# Fitting a helical minibinder to a restriction endonuclease

An arginine reaches out from one of the target's helices, offering a long aliphatic stem to pack against and a charged tip that donates hydrogen bonds. Elsewhere on the same face lies a patch of phenylalanine and leucine. The target is a restriction endonuclease from Erysipelotrichales, possibly a single domain of it, and the binder has 93 residues. All structures and binding outcomes here are computational predictions, and none comes from an assay.

Target sequence: MNTTRNEFLRLDFIQALIKFSNGKISEKEANSIANRKLRLTDFSDGSPLAHKGPRWLAKHIVRTMTFE

Starting binder: MSEKEFRVLLEYITEFFRDQVKDSEGKSKEEKKEIAEEFKETSEDLKNVLKKRLSKRQKKKLEKFIEKLYEIFLAFAEGKLGSIDEVFRKALQ

Binder helix 1 runs from the target's Thr4 and Phe8 toward its His51 and Arg55. Helix 2 crosses the target's Lys19, Arg55 and Leu11. Each step makes one or more substitutions in the parent, the best design so far, and is compared with it. Residues belong to the binder unless assigned to the target.

## Helix 1 and the middle of helix 2

Step 1, Asp23Trp, is predicted to impair binding severely. Asp23, on helix 1, has no stable contact with the target, and the bulky indole leaves the complex without a reliable model. No lost contact explains this.

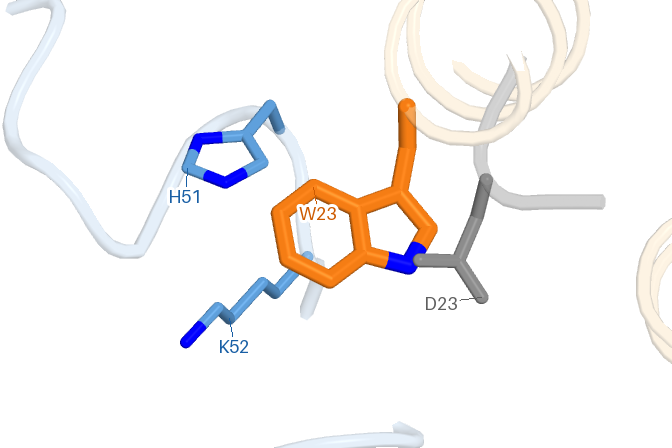
Asp23Trp beside target His51 and Lys52, with the old side chain gray, the new one orange and target residues blue. Throughout, dashed lines are the polar contacts of just the one model drawn; the text goes by what most predictions agree on, which may be fewer bonds.

Step 2 combines Val8Ala + Thr42Lys + Lys51Pro and ranks far lower. In the parent, Val8 rests on target Thr4, Arg5 and Phe8, Thr42 touches target Lys19 and hydrogen-bonds to target Arg55, and Lys51 has no lasting contact. The variant cannot be placed with confidence. Alanine removes packing surface, lysine brings positive charge to a basic patch, and proline can break helix 2, so any of them could be responsible.

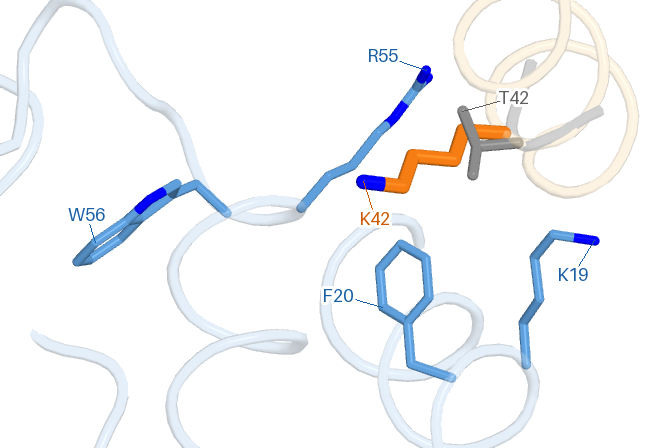
Thr42Lys, overlaid on the parent's pose, with target Lys19, Phe20, Arg55 and Trp56.

With Val8Ile + Tyr12Arg + Phe16Met in step 3, predicted binding is much weaker, and no dependable pose emerges. Besides enlarging Val8, this removes two rings from helix 1: Tyr12, which lies on target Phe8 and Leu9 and hydrogen-bonds to target Asp12, and Phe16, which lies on target Arg55. Arginine may be a poor cover for the nonpolar patch, but the effects cannot be separated.

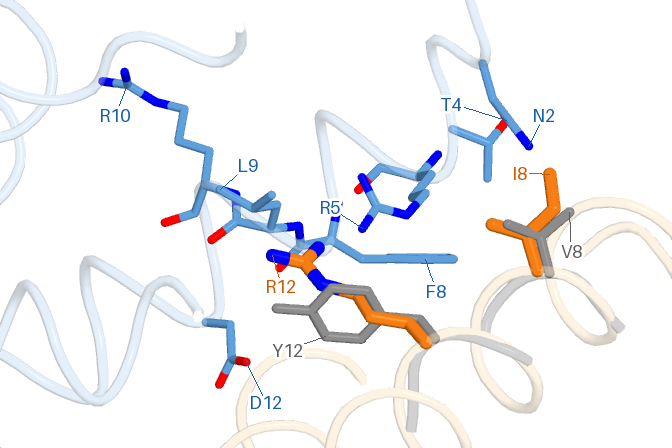
Tyr12Arg and Val8Ile, overlaid on the parent's pose, with target residues including Arg5, Phe8, Leu9 and Asp12.

## The two ends of helix 1

Step 4, Glu5Lys, is predicted to improve binding and gives the new parent. Both side chains pack against target Thr4, so the contacts do not account for the gain. A positive charge may sit better near target Glu7, although no salt bridge appears.

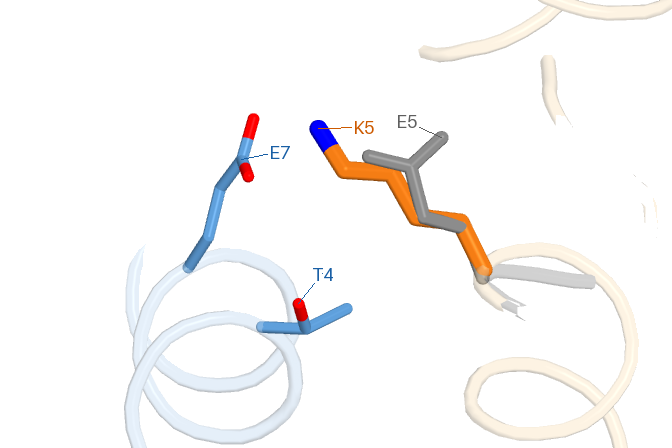
Glu5Lys with target Thr4 and Glu7.

Step 5 makes Asp23Trp in this parent, and it ranks far lower. Here Asp23 only grazes target His51 and Lys52, and the tryptophan variant has no trustworthy pose. Such faint contacts explain little of so large a drop.

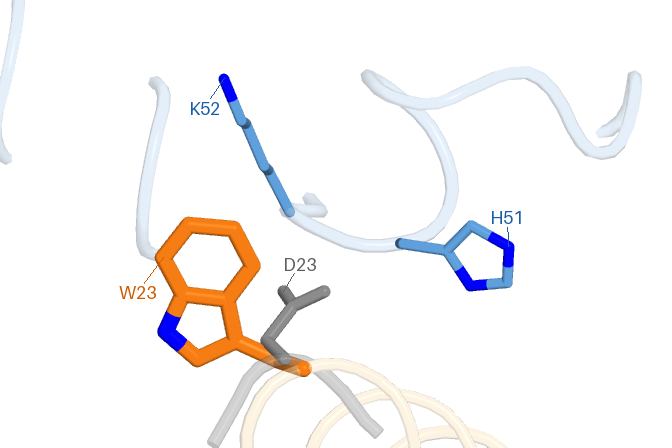
Asp23Trp near target His51 and Lys52.

## Facing the target's Lys19 and Arg55

In step 6, Lys22Tyr + Glu37Asn + Thr42Gly weakens predicted binding. Tyr22 gains packing on target His51, while position 37 stays clear of the target. Gly42 merely brushes target Asp12 and Arg55, where threonine packed and made a hydrogen bond. Ser43 and the Phe39 backbone also lose their hydrogen bonds to that arginine, and Glu38 leaves target Phe20, though Asp45 picks up target Gln15. A looser hold on the arginine is a plausible cause, but no substitution is isolated.

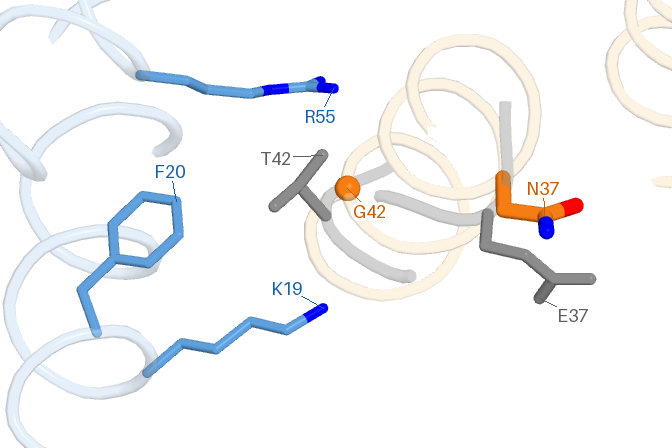
Thr42Gly and Glu37Asn with target Lys19, Phe20 and Arg55.

Thr42Asn alone, step 7, is predicted to impair binding greatly. Asparagine still packs and hydrogen-bonds with target Arg55 but no longer touches target Lys19. Glu38 loses target Phe20 and Lys59, the Phe39 backbone bond disappears, and Val49 gains target Leu11. Threonine's compact, branched shape seems to seat helix 2 in a way that a hydrogen bond alone cannot.

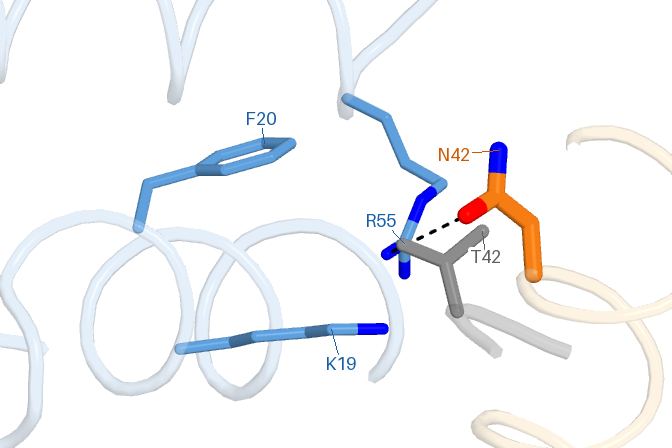
Thr42Asn with target Lys19, Phe20 and Arg55.

Step 8, Glu41Asp, ranks far lower. Glu41 lies along target Lys19 and forms a salt bridge with it. Aspartate has the same charge but is one methylene shorter and makes no steady contact, and the Phe39 backbone lets go of target Arg55. Reach appears to matter as well as charge.

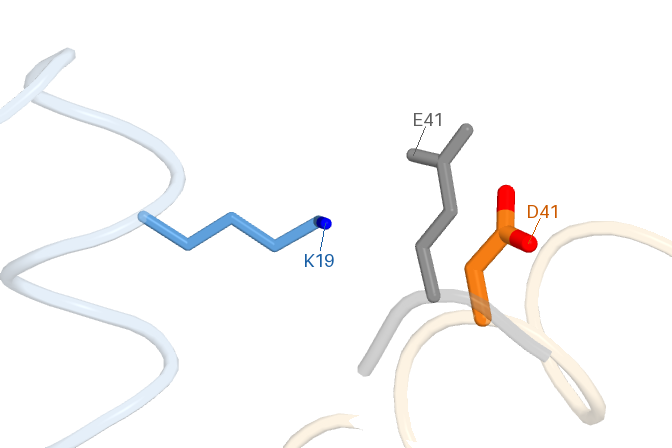
Glu41Asp with target Lys19.

## The contact face of helix 1

Predicted binding is far weaker after Val8Gly in step 9, with no confident placement of the binder. Valine fills the space among target Thr4, Arg5 and Phe8. Glycine probably leaves that space empty and also makes the helix less stable.

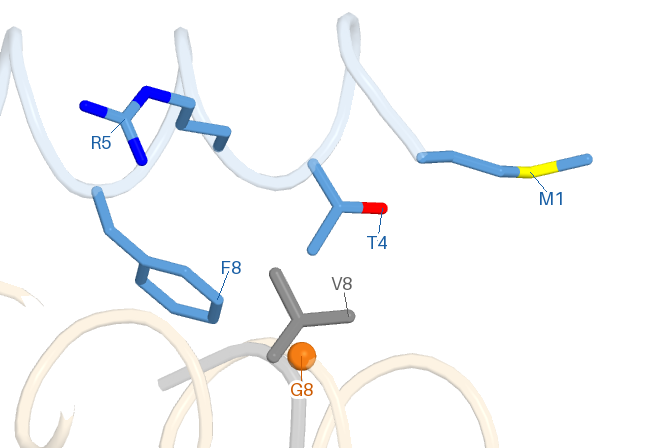
Val8Gly with target Met1, Thr4, Arg5 and Phe8.

Step 10, Asp19Asn, ranks lower. The amide keeps the packing on target His51 and adds a hydrogen bond to the backbone of target Ala50. On helix 2, however, the Phe39 backbone loses target Arg55 and Glu41 stops packing on target Lys19. These distant losses may outweigh the new bond.

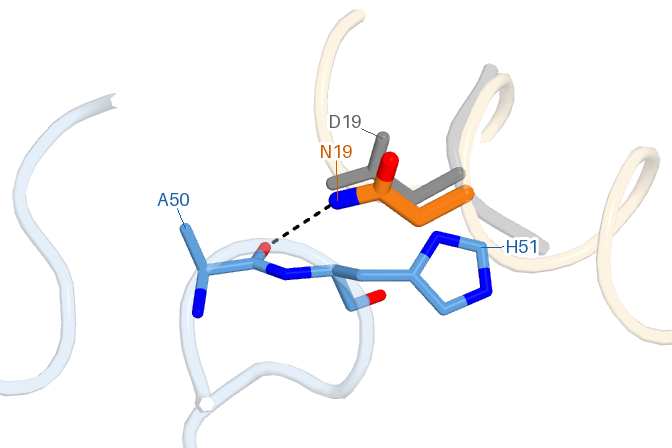
Asp19Asn with target Ala50 and His51.

Phe16Gln, step 11, strengthens predicted binding and is carried forward. Phenylalanine packed only on target Arg55. Glutamine touches both that residue and target Pro54, and Gln20 gains a hydrogen bond to the arginine. A slim, flexible, neutral side chain may fit this polar spot better than a ring.

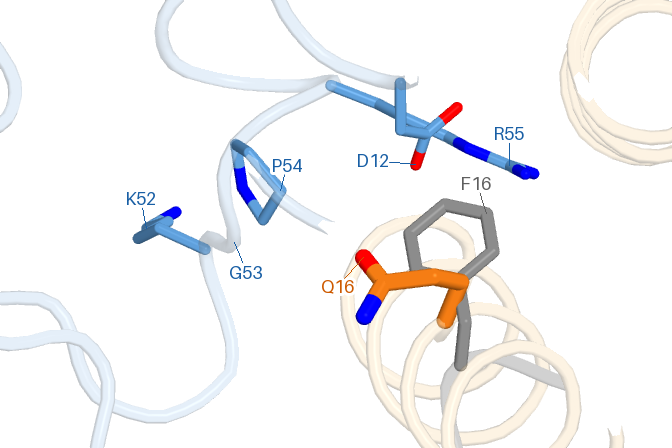
Phe16Gln with target residues including Pro54 and Arg55.

Step 12 brings Asp23Trp into the Gln16 parent, and predicted binding is about the same, so it is not kept. Asp23 now has a salt bridge to target Lys52. Tryptophan trades this for packing on target Trp56 and Lys59, while Thr42 loses target Lys19. The contrast with steps 1 and 5 suggests that a substitution's cost depends on the surrounding design.

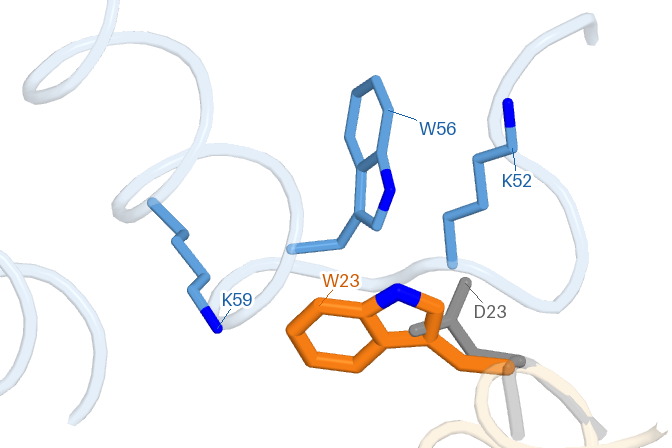
Asp23Trp with target Lys52, Trp56 and Lys59.

## Along helix 2

Phe39Tyr in step 13 leaves the ranking essentially unchanged, and the parent stays. Either residue hydrogen-bonds to target Arg55 through its backbone, which probably explains why an added ring hydroxyl matters little.

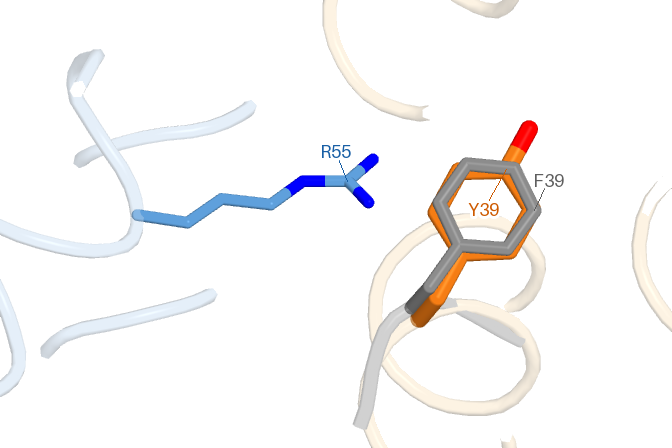
Phe39Tyr with target Arg55.

Step 14, Asp19Asn + Glu38Asp + Asp45Leu, is predicted to improve binding and becomes the parent. Asn19 packs on target Lys52 as well as His51. Asp38 retains target Phe20 and the salt bridge to target Lys59, and adds one to target Lys19. Leu45 gives up aspartate's bridge to that lysine and packs on it and on target Gln15. Thr42 shifts onto target Ala16, losing target Lys19 and Phe20 and its hydrogen bond to target Arg55.

One reading is that Asp38 takes over the charge pairing while leucine covers the nonpolar stems of the target's side chains. Credit belongs to the set, especially as Asp19Asn alone ranked lower in an earlier parent.

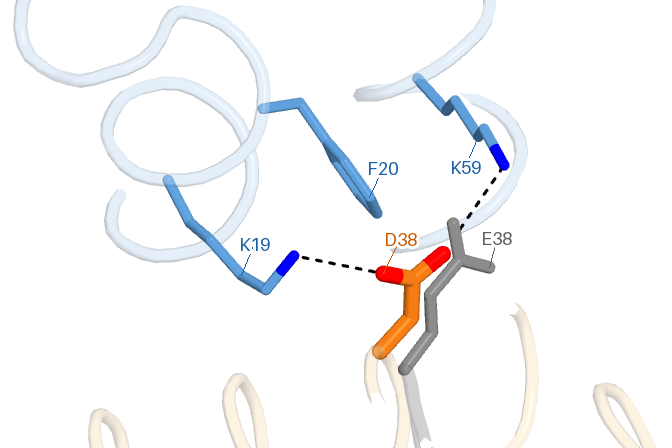
Glu38Asp with target Lys19, Phe20 and Lys59.

## Around the target's Phe8

Step 15, Leu50Gln, ranks about level with the parent and is not adopted. Leucine touches target Phe8 and Leu11, whereas glutamine keeps only the phenylalanine. This position may be peripheral enough to tolerate a polar group.

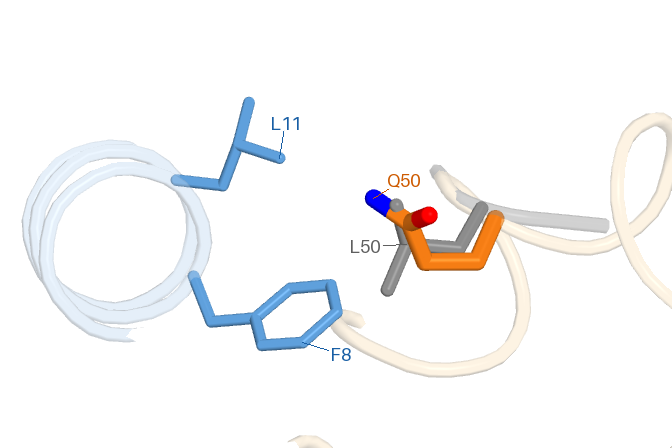
Leu50Gln with target Phe8 and Leu11.

Leu9Lys, step 16, is predicted to impair binding sharply. Leu9 also packs on target Phe8, but here the substitution leaves no credible pose. A charged side chain is likely a poor replacement for leucine against this part of the ring.

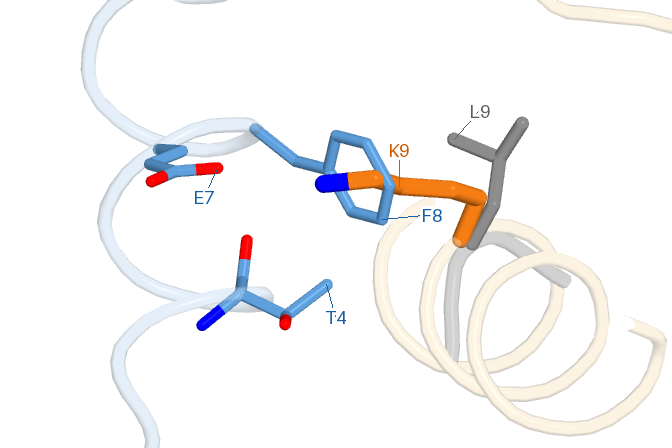
Leu9Lys, overlaid on the parent's pose, with target Thr4, Glu7 and Phe8.

## Beside the target's Pro54

In step 17, Gln16Asp makes predicted binding weaker. Aspartate packs on target Arg55 and forms a salt bridge with it, but loses target Pro54 and sits close to the like charge of target Asp12. Gln20 loses its bond to the arginine, and Leu45 leaves target Gln15. Repulsion and lost contacts probably cost more than the bridge returns.

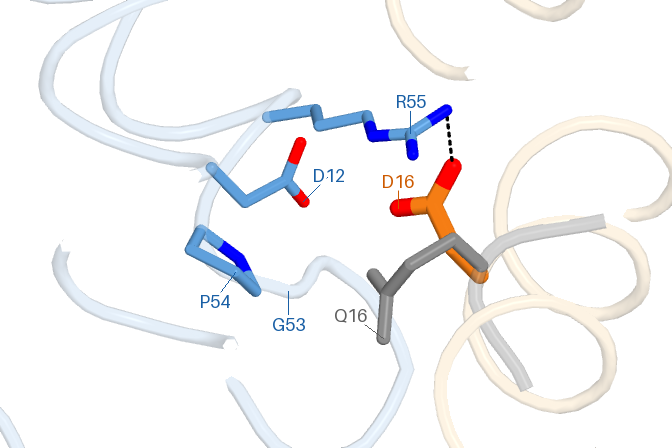
Gln16Asp with target Asp12, Gly53, Pro54 and Arg55.

## What this target wants from a binder

The best design is that of step 14, carrying Glu5Lys + Phe16Gln + Asp19Asn + Glu38Asp + Asp45Leu. It ranks far higher than the start, and its interface is predicted with confidence.

Final binder: MSEKKFRVLLEYITEQFRNQVKDSEGKSKEEKKEIAEDFKETSELLKNVLKKRLSKRQKKKLEKFIEKLYEIFLAFAEGKLGSIDEVFRKALQ

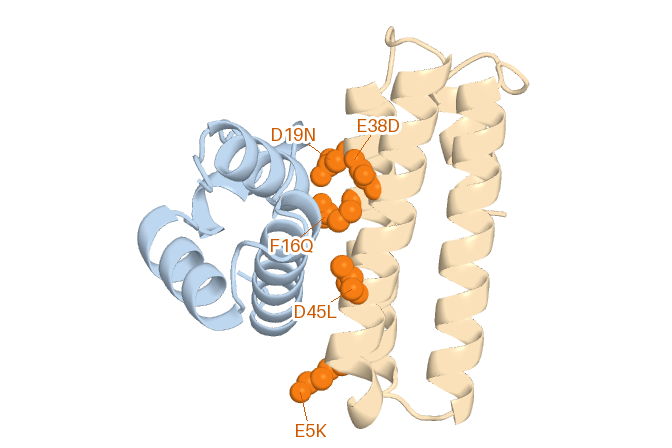
The final complex, with the target pale blue, the binder pale orange and side chains that differ from the start as orange spheres.

Around target Phe8 and Leu11, the predictions favor nonpolar cover from Val8, Leu9, Tyr12 and Leu46, although the last two were never changed alone. Position 50 accepts glutamine, and position 5 does better with lysine than glutamate.

Around target Arg55, they favor neutral partners: glutamine at 16, a compact threonine at 42, and hydrogen bonds from Gln20, Ser43 and the backbone at 39. At target Lys19 and Lys59, they favor acids that reach, namely glutamate at 41 and aspartate at 38. The latter is supported only together with Leu45 and Asn19.

The predictions argue against glycine at 8, lysine at 9, asparagine at 42, a shortened acid at 41, and an acid at 16 near target Asp12. Tryptophan at 23 is at best neutral. A new hydrogen bond or salt bridge should be weighed against the contacts lost elsewhere on the two helices.